# Side-chain edits in a minibinder against ribose 5-phosphate isomerase B

A single phenylalanine is the only aromatic residue at this site on bacterial ribose 5-phosphate isomerase B. Around it lie small aliphatic side chains, arginines and acidic residues, spread over helices and loops and facing a helical, 74-residue minibinder. All structures and binding effects described here are computed, and none has been measured.

Target sequence: MTIVLGSDHAGFALRRILAARLLDEGHAVREYGATDESAYDYPDAACEVAVRVQKGEADFGILVCGTGIGMAITANKFRGVRAATCWSEDAARLAREHNHANILCIGARLIDPELAIQIMDIFLSTPPSEEERHVRRVRKINELPGVEASEAPC

Starting binder: MKKKLSKKERRKKVKRYVKMRAKKAGYKLNEEQLEELIKLMMILYEQYGEKYFKSLNEESQKRIFKYLYLSLFR

This is the structural model for those sequences.
């Protein structure tokens, strides 16, 4: 799969670990955002990832900041993006099954590296549910207006 | 009065850990590579705490170290 990752400075070290695991698993990987500990505005990284997921250039996105919440807020401005902040394996599984999430958000200050790997593995390996109620609700999400990649400031 | 390890003292501990892990994994590190691994490991230690990393079982410690190495030298 092709997977794009982004982070601010708080997510930098964890993003590098997650990217290395994905590369080791044989995925195509692209990273955005912070390149060291220096302050980096998380919306800029979220924009880079969200655009590529929206355009179908990436199969999934992964966004890491302090709590993961600002990443989801930003990414969800993009039409067709379904970003979910997950704190557990169950949250990741359900975000995929019920919500067809296409971007995983992780809080590096809240989630240690081993749990983050487990959350990511479950998120990427869980197929979306085809149950009518879930498909219907996802369609309603996708029909809401949002930013298109051609309009994105990144 | 509580005493915190200085950054220099913490870096020395991290350097010892990195050298030990690299040796166990069979990674040959030149001086520049060693410095980059220490820098990245210091970021992780400062963020998650030395206690967290010491609480991990051997396989988890090897896995995290492998990914740090691969993130820099792939």
């Amino acid at each position: 799969m092709t997977i794009v990752l982004g982070s601010d400075h708080a997510g930098f070290a964890l993003r590098r670990i997650l990217a290395a695991r994905l590369l080791d698993e044989g995925h195509a990987v692209r990273e955005y955002g912070a390149t060291d500990e220096s302050a980096y505005d998380y919306p800029d990284a979220a924009c880079e990832v969200a655009v590529r997921v929206q355009k179908g250039e990436a199969d999934f996105g992964i966004l890491v900041c302090g709590t993961g919440i600002g990443m989801a807020i930003t990414a969800n401005k993009f039409r067709g993006v379904r970003a979910a902040t997950c704190w557990s394996e169950d949250a990741a599984r359900l975000a995929r099954e019920h919500n067809h999430a296409n971007i995983l958000c992780i809080g590096a200050r809240l989630i240690d590296p081993e749990l983050a790997i487990q959350i990511m593995d479950i998120f990427l390996s869980t197929p979306p549910s085809e149950e009518e109620r879930h498909v219907r609700r996802v369609r309603k999400i996708n029909e809401l207006p949002g930013v298109e990649a051609s309009e994105a400031p990144c | 009065m509580k005493k915190k390890l200085s950054k220099k003292e913490r870096r020395k501990k991290v350097k010892r850990y990195v050298k030990m892990r690299a040796k166990k994994a069979g990674y040959k590190l030149n001086e520049e590579q060693l410095e980059e691994l220490i820098k990245l490991m210091m970021i992780l230690y400062e963020q998650y705490g030395e206690k967290y990393f010491k609480s991990l079982n051997e396989e988890s410690q090897k896995r995290i170290f492998k990914y740090l190495y691969l993130s820099l030298f792939r």

Each mutant is compared with the parent sequence, meaning the best design up to that point. Edited positions always belong to the binder.

## S60→T/L68→W/R74→F

The mutant S60→T/L68→W/R74→F is predicted to destabilize the complex severely. In the parent sequence, these helix 4 and terminal positions meet target E114 (S60), I17 (L68), and A20 and L23 (R74). The model cannot place the mutant reliably. Two new aromatic rings might crowd the interface, but no single edit can be blamed.

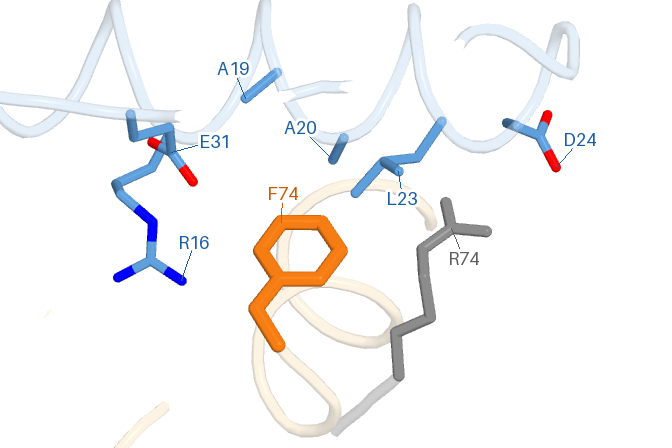
R74→F, laid onto the parent's pose near target R16, A20 and L23, with the old side chain gray, the new one orange and target residues blue. Here and below, any dashes link polar atoms that lie close in one sampled model; only those that persist from model to model count as bonds in the text.

## Y67→H

Y67→H is expected to reduce affinity. The tyrosine, on helix 4, spreads across target I17, A20, R21, D24 and I117 and hydrogen-bonds to R21. Histidine keeps that bond but rests only against I17 and R21. Its smaller, more polar ring probably covers too little surface, and new contacts from helix 2 do not compensate.

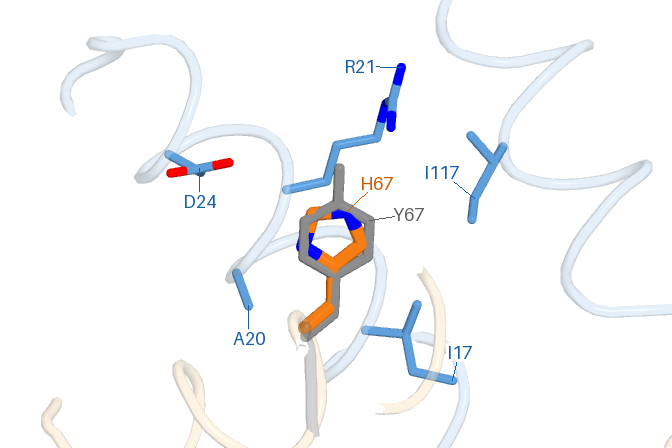
Y67→H beside target I17, A20, R21, D24 and I117.

## I43→Q

With I43→Q, the modelled interaction gets weaker. The isoleucine on helix 2 lies against target F12 and E37, whereas glutamine retains only E37. A polar amide is presumably a poorer partner for the phenylalanine ring than a branched hydrocarbon.

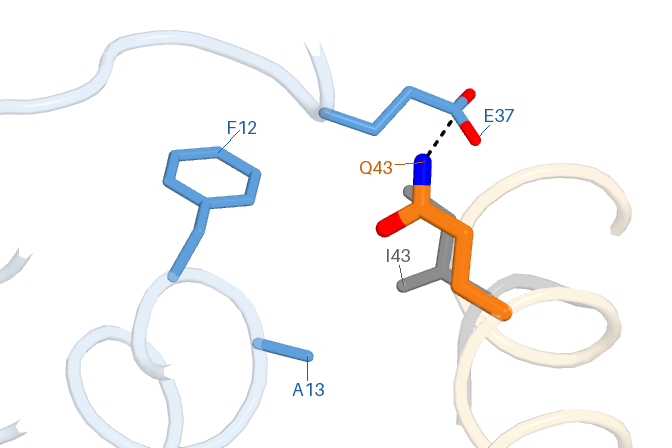
I43→Q with target F12, A13 and E37.

## R63→W

The R63→W mutant is less likely to bind, by the model. This helix 4 arginine forms a salt bridge with target E114, although it sits near the like-charged R21. Tryptophan instead leans on target E114 and I117, and binder I64 loses its contact with E114. A bulky, uncharged ring may suit this charged spot poorly.

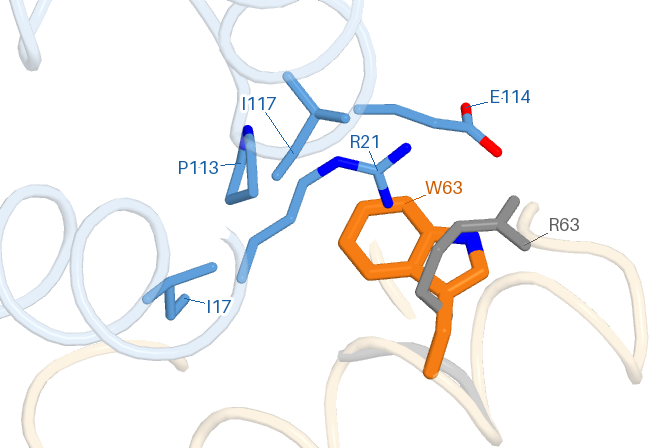
R63→W among target R21, E114 and I117.

## Q47→N

Q47→N leaves predicted affinity about the same. From helix 2, glutamine hydrogen-bonds to the backbone of target A10 and A108. The shorter asparagine keeps the A10 bond, rests against A108 and R109, and bonds to R109. One polar arrangement seems to substitute for another, and the parent sequence is kept.

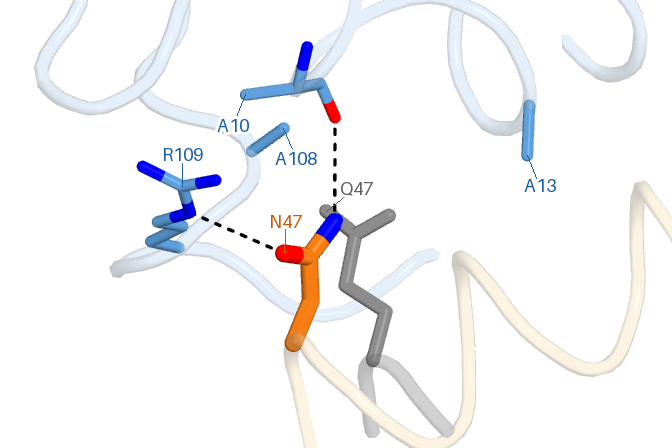
Q47→N next to target A10, A108 and R109.

## L72→Y

L72→Y is expected to reduce affinity sharply. Both side chains, near the end of helix 4, only graze target R16. Binder R74 gains a salt bridge to target E31 but also approaches the positive R16. These contacts do not readily explain so large a loss.

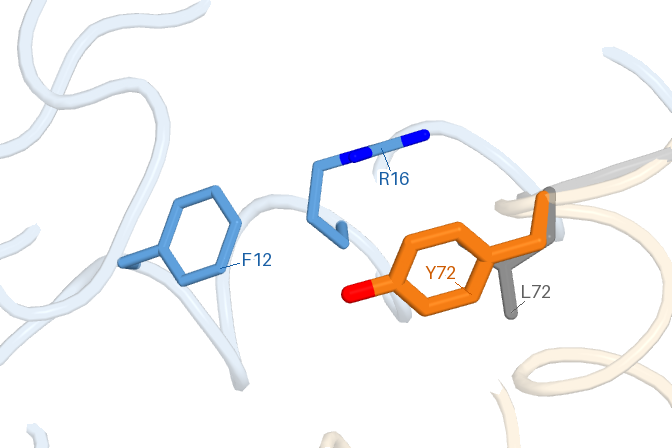
L72→Y near target F12 and R16.

## Y52→E/R63→E/Y67→N

Together, Y52→E/R63→E/Y67→N are predicted to destabilize the complex. On helix 3, position 52 gives up its packing against target D112 and P113 and its bond to the backbone of E114. Position 63 loses its salt bridge, N67 reaches only target I17, and binder L44 disengages from target A13 and I17. Lost aromatic surface and added negative charge near target acids could both contribute.

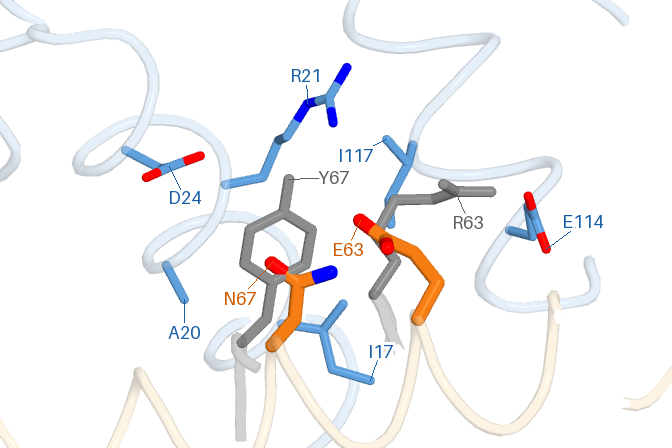
Y67→N and R63→E facing target I17, R21, D24 and E114.

## Y48→F

Y48→F makes the modelled interaction weaker. Either ring, projecting from helix 2, sits against target A108, D112 and P113, but only tyrosine hydrogen-bonds to the backbone of A108. With the packing preserved, the missing hydroxyl is the likely cause.

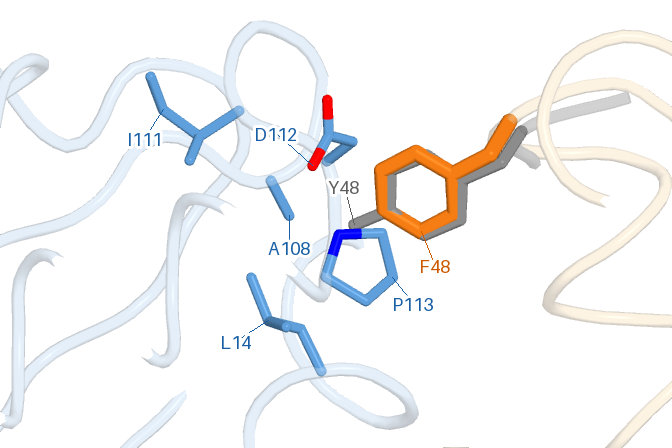
Y48→F against target A108, D112 and P113.

## Y52→T/S71→G/R74→Q

By the model, Y52→T/S71→G/R74→Q is far less likely to bind. Threonine makes no lasting contact where tyrosine covers target D112 and P113. Glycine keeps the backbone bond to target R16 but has no side chain to rest against it, while glutamine retains target L23 and loses the bond to A20. Glycine may also loosen helix 4, though the effects cannot be separated.

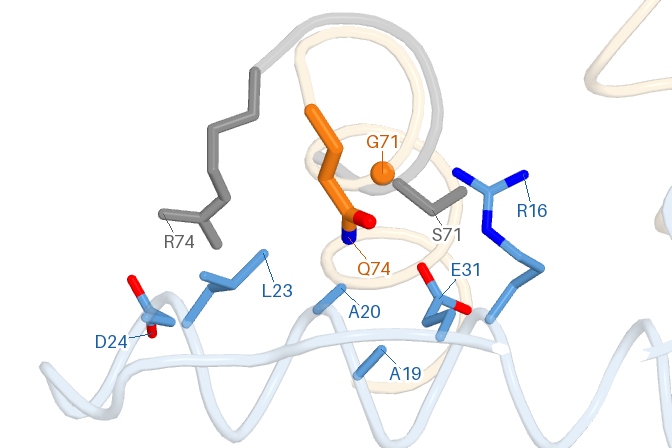
R74→Q and S71→G near target R16, A20 and L23.

## I64→S/Y67→W/L70→H

A large drop in affinity is predicted for I64→S/Y67→W/L70→H. In the parent sequence, I64 meets target E114, Y67 spans the patch around target I17, and L70 meets target D24. No trustworthy arrangement emerges for the mutant. Making two aliphatic positions polar while enlarging the ring between them may spoil this face of helix 4.

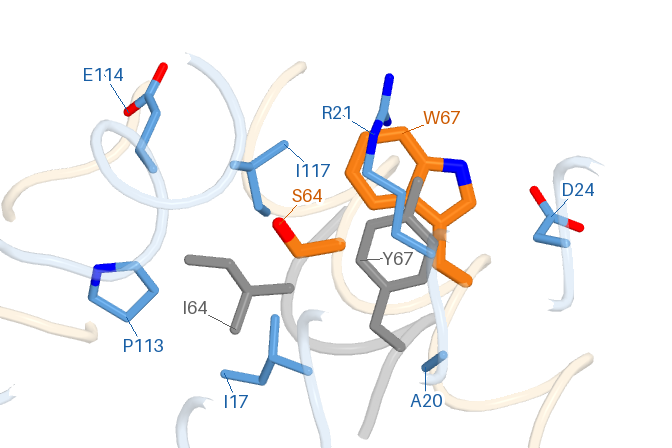
Y67→W and I64→S with target I17, R21, E114 and I117.

## E46→R/R63→K/L70→M

E46→R/R63→K/L70→M has little net effect on the modelled interaction. On helix 2, arginine replaces a like-charge approach to target E37 with a salt bridge. Methionine extends the contact at position 70 from target D24 to A20 and L23, while lysine loses the bridge to target E114. The edits may offset one another or each matter little, and none is carried forward.

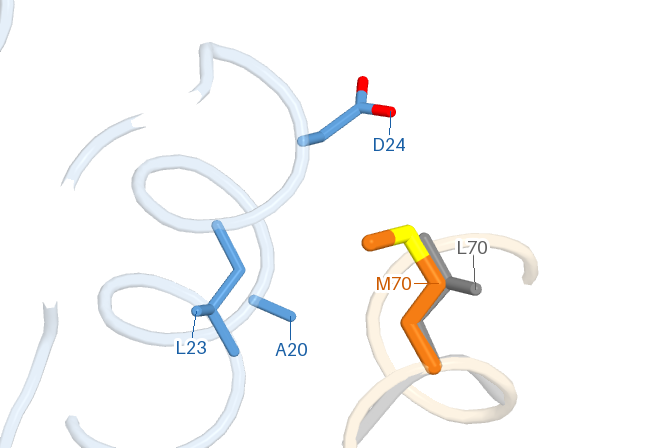
L70→M beside target A20, L23 and D24.

## L40→H/Y67→E/L72→E

The edits L40→H/Y67→E/L72→E are predicted to destabilize the complex greatly. The original leucines only brush the target, L40 at F12 and A13 and L72 at R16, whereas Y67 makes broad contact. The mutant's placement is too uncertain to interpret. A carboxylate facing target I17 and D24 is a plausible liability, though not an isolated one.

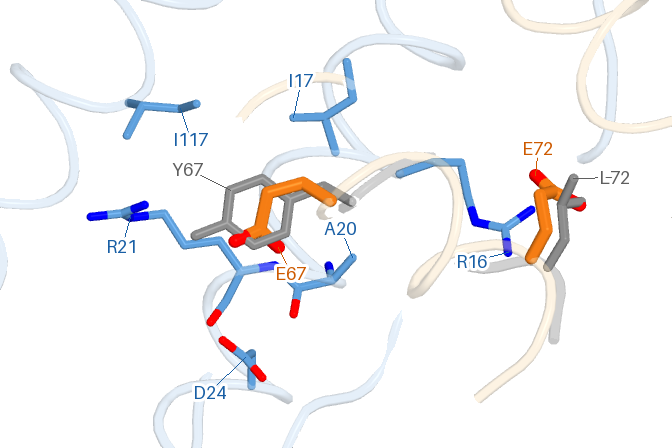
Y67→E and L72→E near target R16, I17, R21 and D24.

## R63→K

On its own, R63→K leaves expected affinity essentially unchanged, so arginine stays. Lysine remains near target R21 but forms no salt bridge with E114, and binder S60 and I64 stop packing against that glutamate. The bridge therefore seems dispensable, and the earlier tryptophan penalty more probably reflects bulk or lost positive charge.

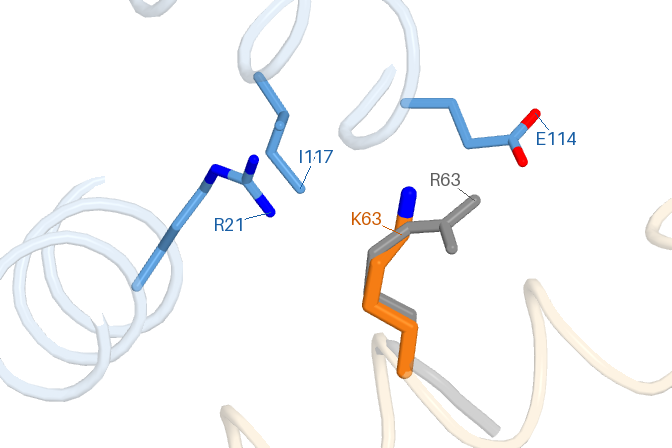
R63→K among target R21, E114 and I117.

## L70→I

L70→I is expected to enhance affinity, and the mutant becomes the parent sequence. Leucine meets only target D24, whereas isoleucine also covers the nonpolar A20 and L23. Elsewhere, binder E36 forms a salt bridge with target R16 and binder L40 settles against target F12 and R16, although S60 loosens from target E114. Methionine reaches the same residues as isoleucine in a mutant with no net gain, so the branched shape may matter as well as coverage.

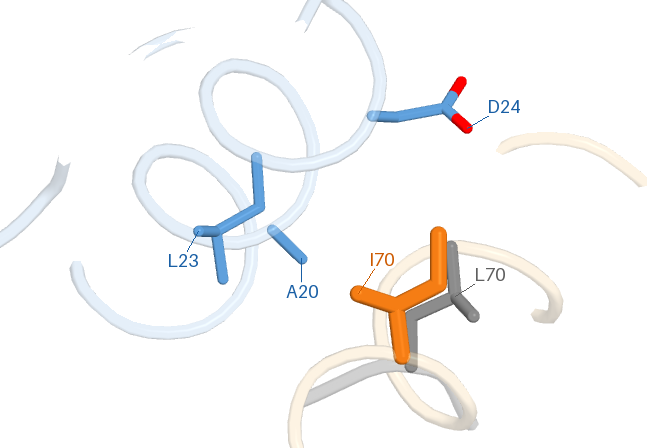
L70→I beside target A20, L23 and D24.

## S71→A

The model finds S71→A about as likely to bind as the new parent sequence, which is retained. Alanine preserves the backbone bond and packing with target R16 but lacks serine's side-chain hydrogen bond. Binder E36 and L40 also release R16. The hydroxyl apparently contributes little.

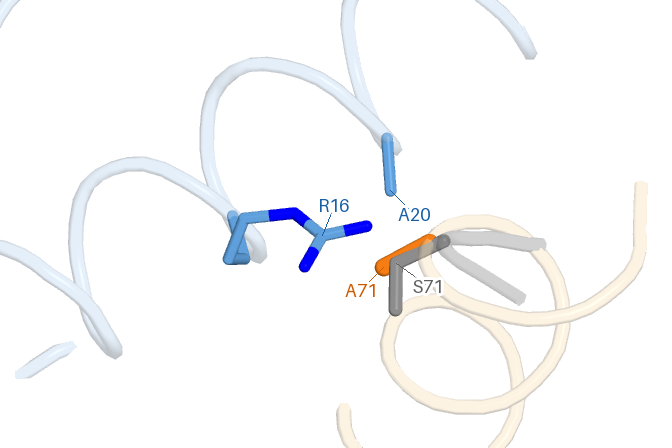
S71→A with target R16 and A20.

## L68→I/I70→G/S71→Y

With L68→I/I70→G/S71→Y, the modelled interaction gets much weaker. I68 scarcely reaches target I17, and glycine abandons target A20, L23 and D24. Tyrosine spreads over target R16, A19, A20 and E31 and hydrogen-bonds to E31, but position 71 no longer bonds to R16. The added surface seems unable to repay the lost packing and a glycine within the helix.

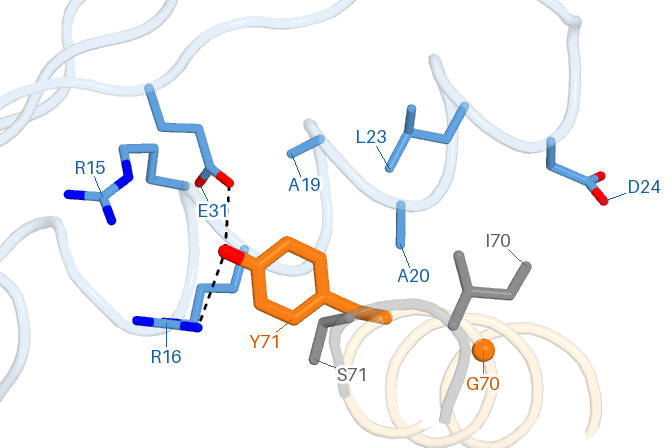
S71→Y and I70→G facing target R16, A20, L23 and E31.

## K39→Y/S60→K/L72→V

K39→Y/S60→K/L72→V is predicted to stabilize the complex, and all three edits pass into the parent sequence. On helix 2, K39 hardly meets target D36, whereas tyrosine lies across D36 and E37 and hydrogen-bonds to the E37 backbone. K60 rests against target E114, which serine only skims, and valine remains marginal to target R16. Binder F53 and L56 newly contact target P113 and E114, respectively, while S71 loses its side-chain bond to R16. The tyrosine's broader contact is an attractive explanation, but the gain belongs to the set.

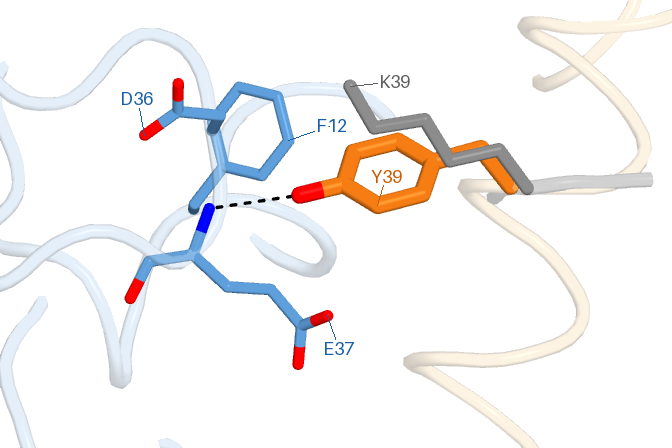
K39→Y near target F12, D36 and E37.

## E46→K

E46→K produces no appreciable change in predicted affinity and is not adopted. Lysine turns the like-charge approach to target E37 into a salt bridge, but binder Y39 no longer packs against E37. The two may cancel, or this ion pair may be worth little, consistent with the earlier arginine-containing mutant.

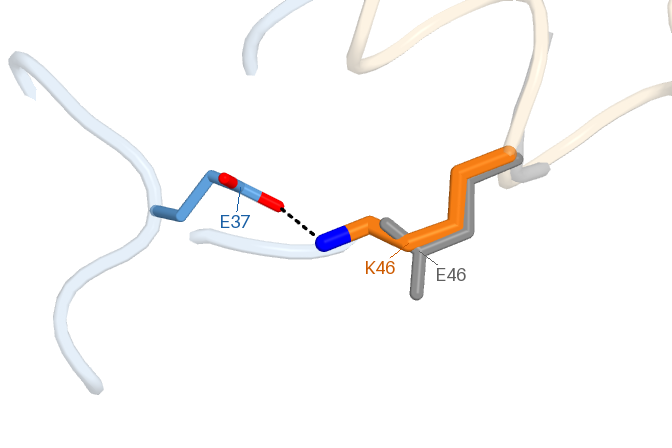
E46→K opposite target E37.

## The resulting binder

The best design overall carries K39→Y/S60→K/L70→I/L72→V. By the model, it is far more likely to bind than the starting sequence, and its interface is predicted with confidence.

Final binder: MKKKLSKKERRKKVKRYVKMRAKKAGYKLNEEQLEELIYLMMILYEQYGEKYFKSLNEEKQKRIFKYLYISVFR

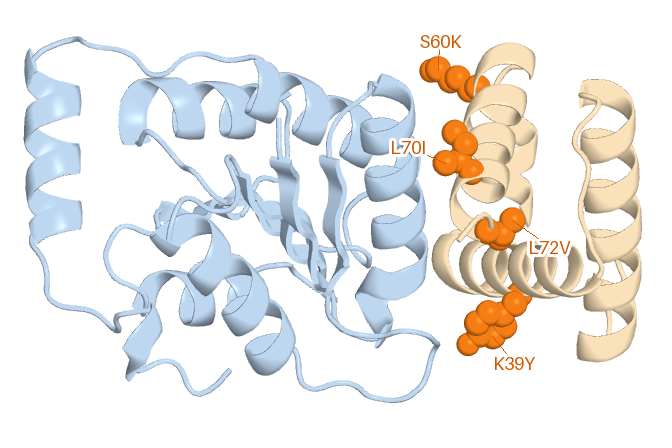
The whole final complex, with the target pale blue, the binder pale orange and side chains that differ from the start as orange spheres.

## What the target asks of a binder

The predictions favor two helices that combine nonpolar packing with hydrogen bonds to the target backbone. On helix 2, binder position 43 prefers a hydrophobic side chain against target F12, and position 48 a tyrosine whose hydroxyl reaches target A108. Position 47 accepts either amide. On helix 4, the model favors tyrosine at 67 across target I17, A20 and R21, and isoleucine at 70 over target A20 and L23. Serine or alanine serves at 71, beside target R16.

Support for Y39, Y52, K60, L68 and V72 in the binder is less direct, because it comes only from combined edits. Salt bridges appear to count for less than fit: position 63 takes arginine or lysine, and reversing the charge at 46 brings no predicted benefit.

The predictions argue against tryptophan at 63, tyrosine at 72, glutamine at 43, a smaller polar ring at 67 and removal of the hydroxyl at 48. More tentatively, they disfavor glycine in helix 4 and new acidic side chains facing target D24, D112 or E114.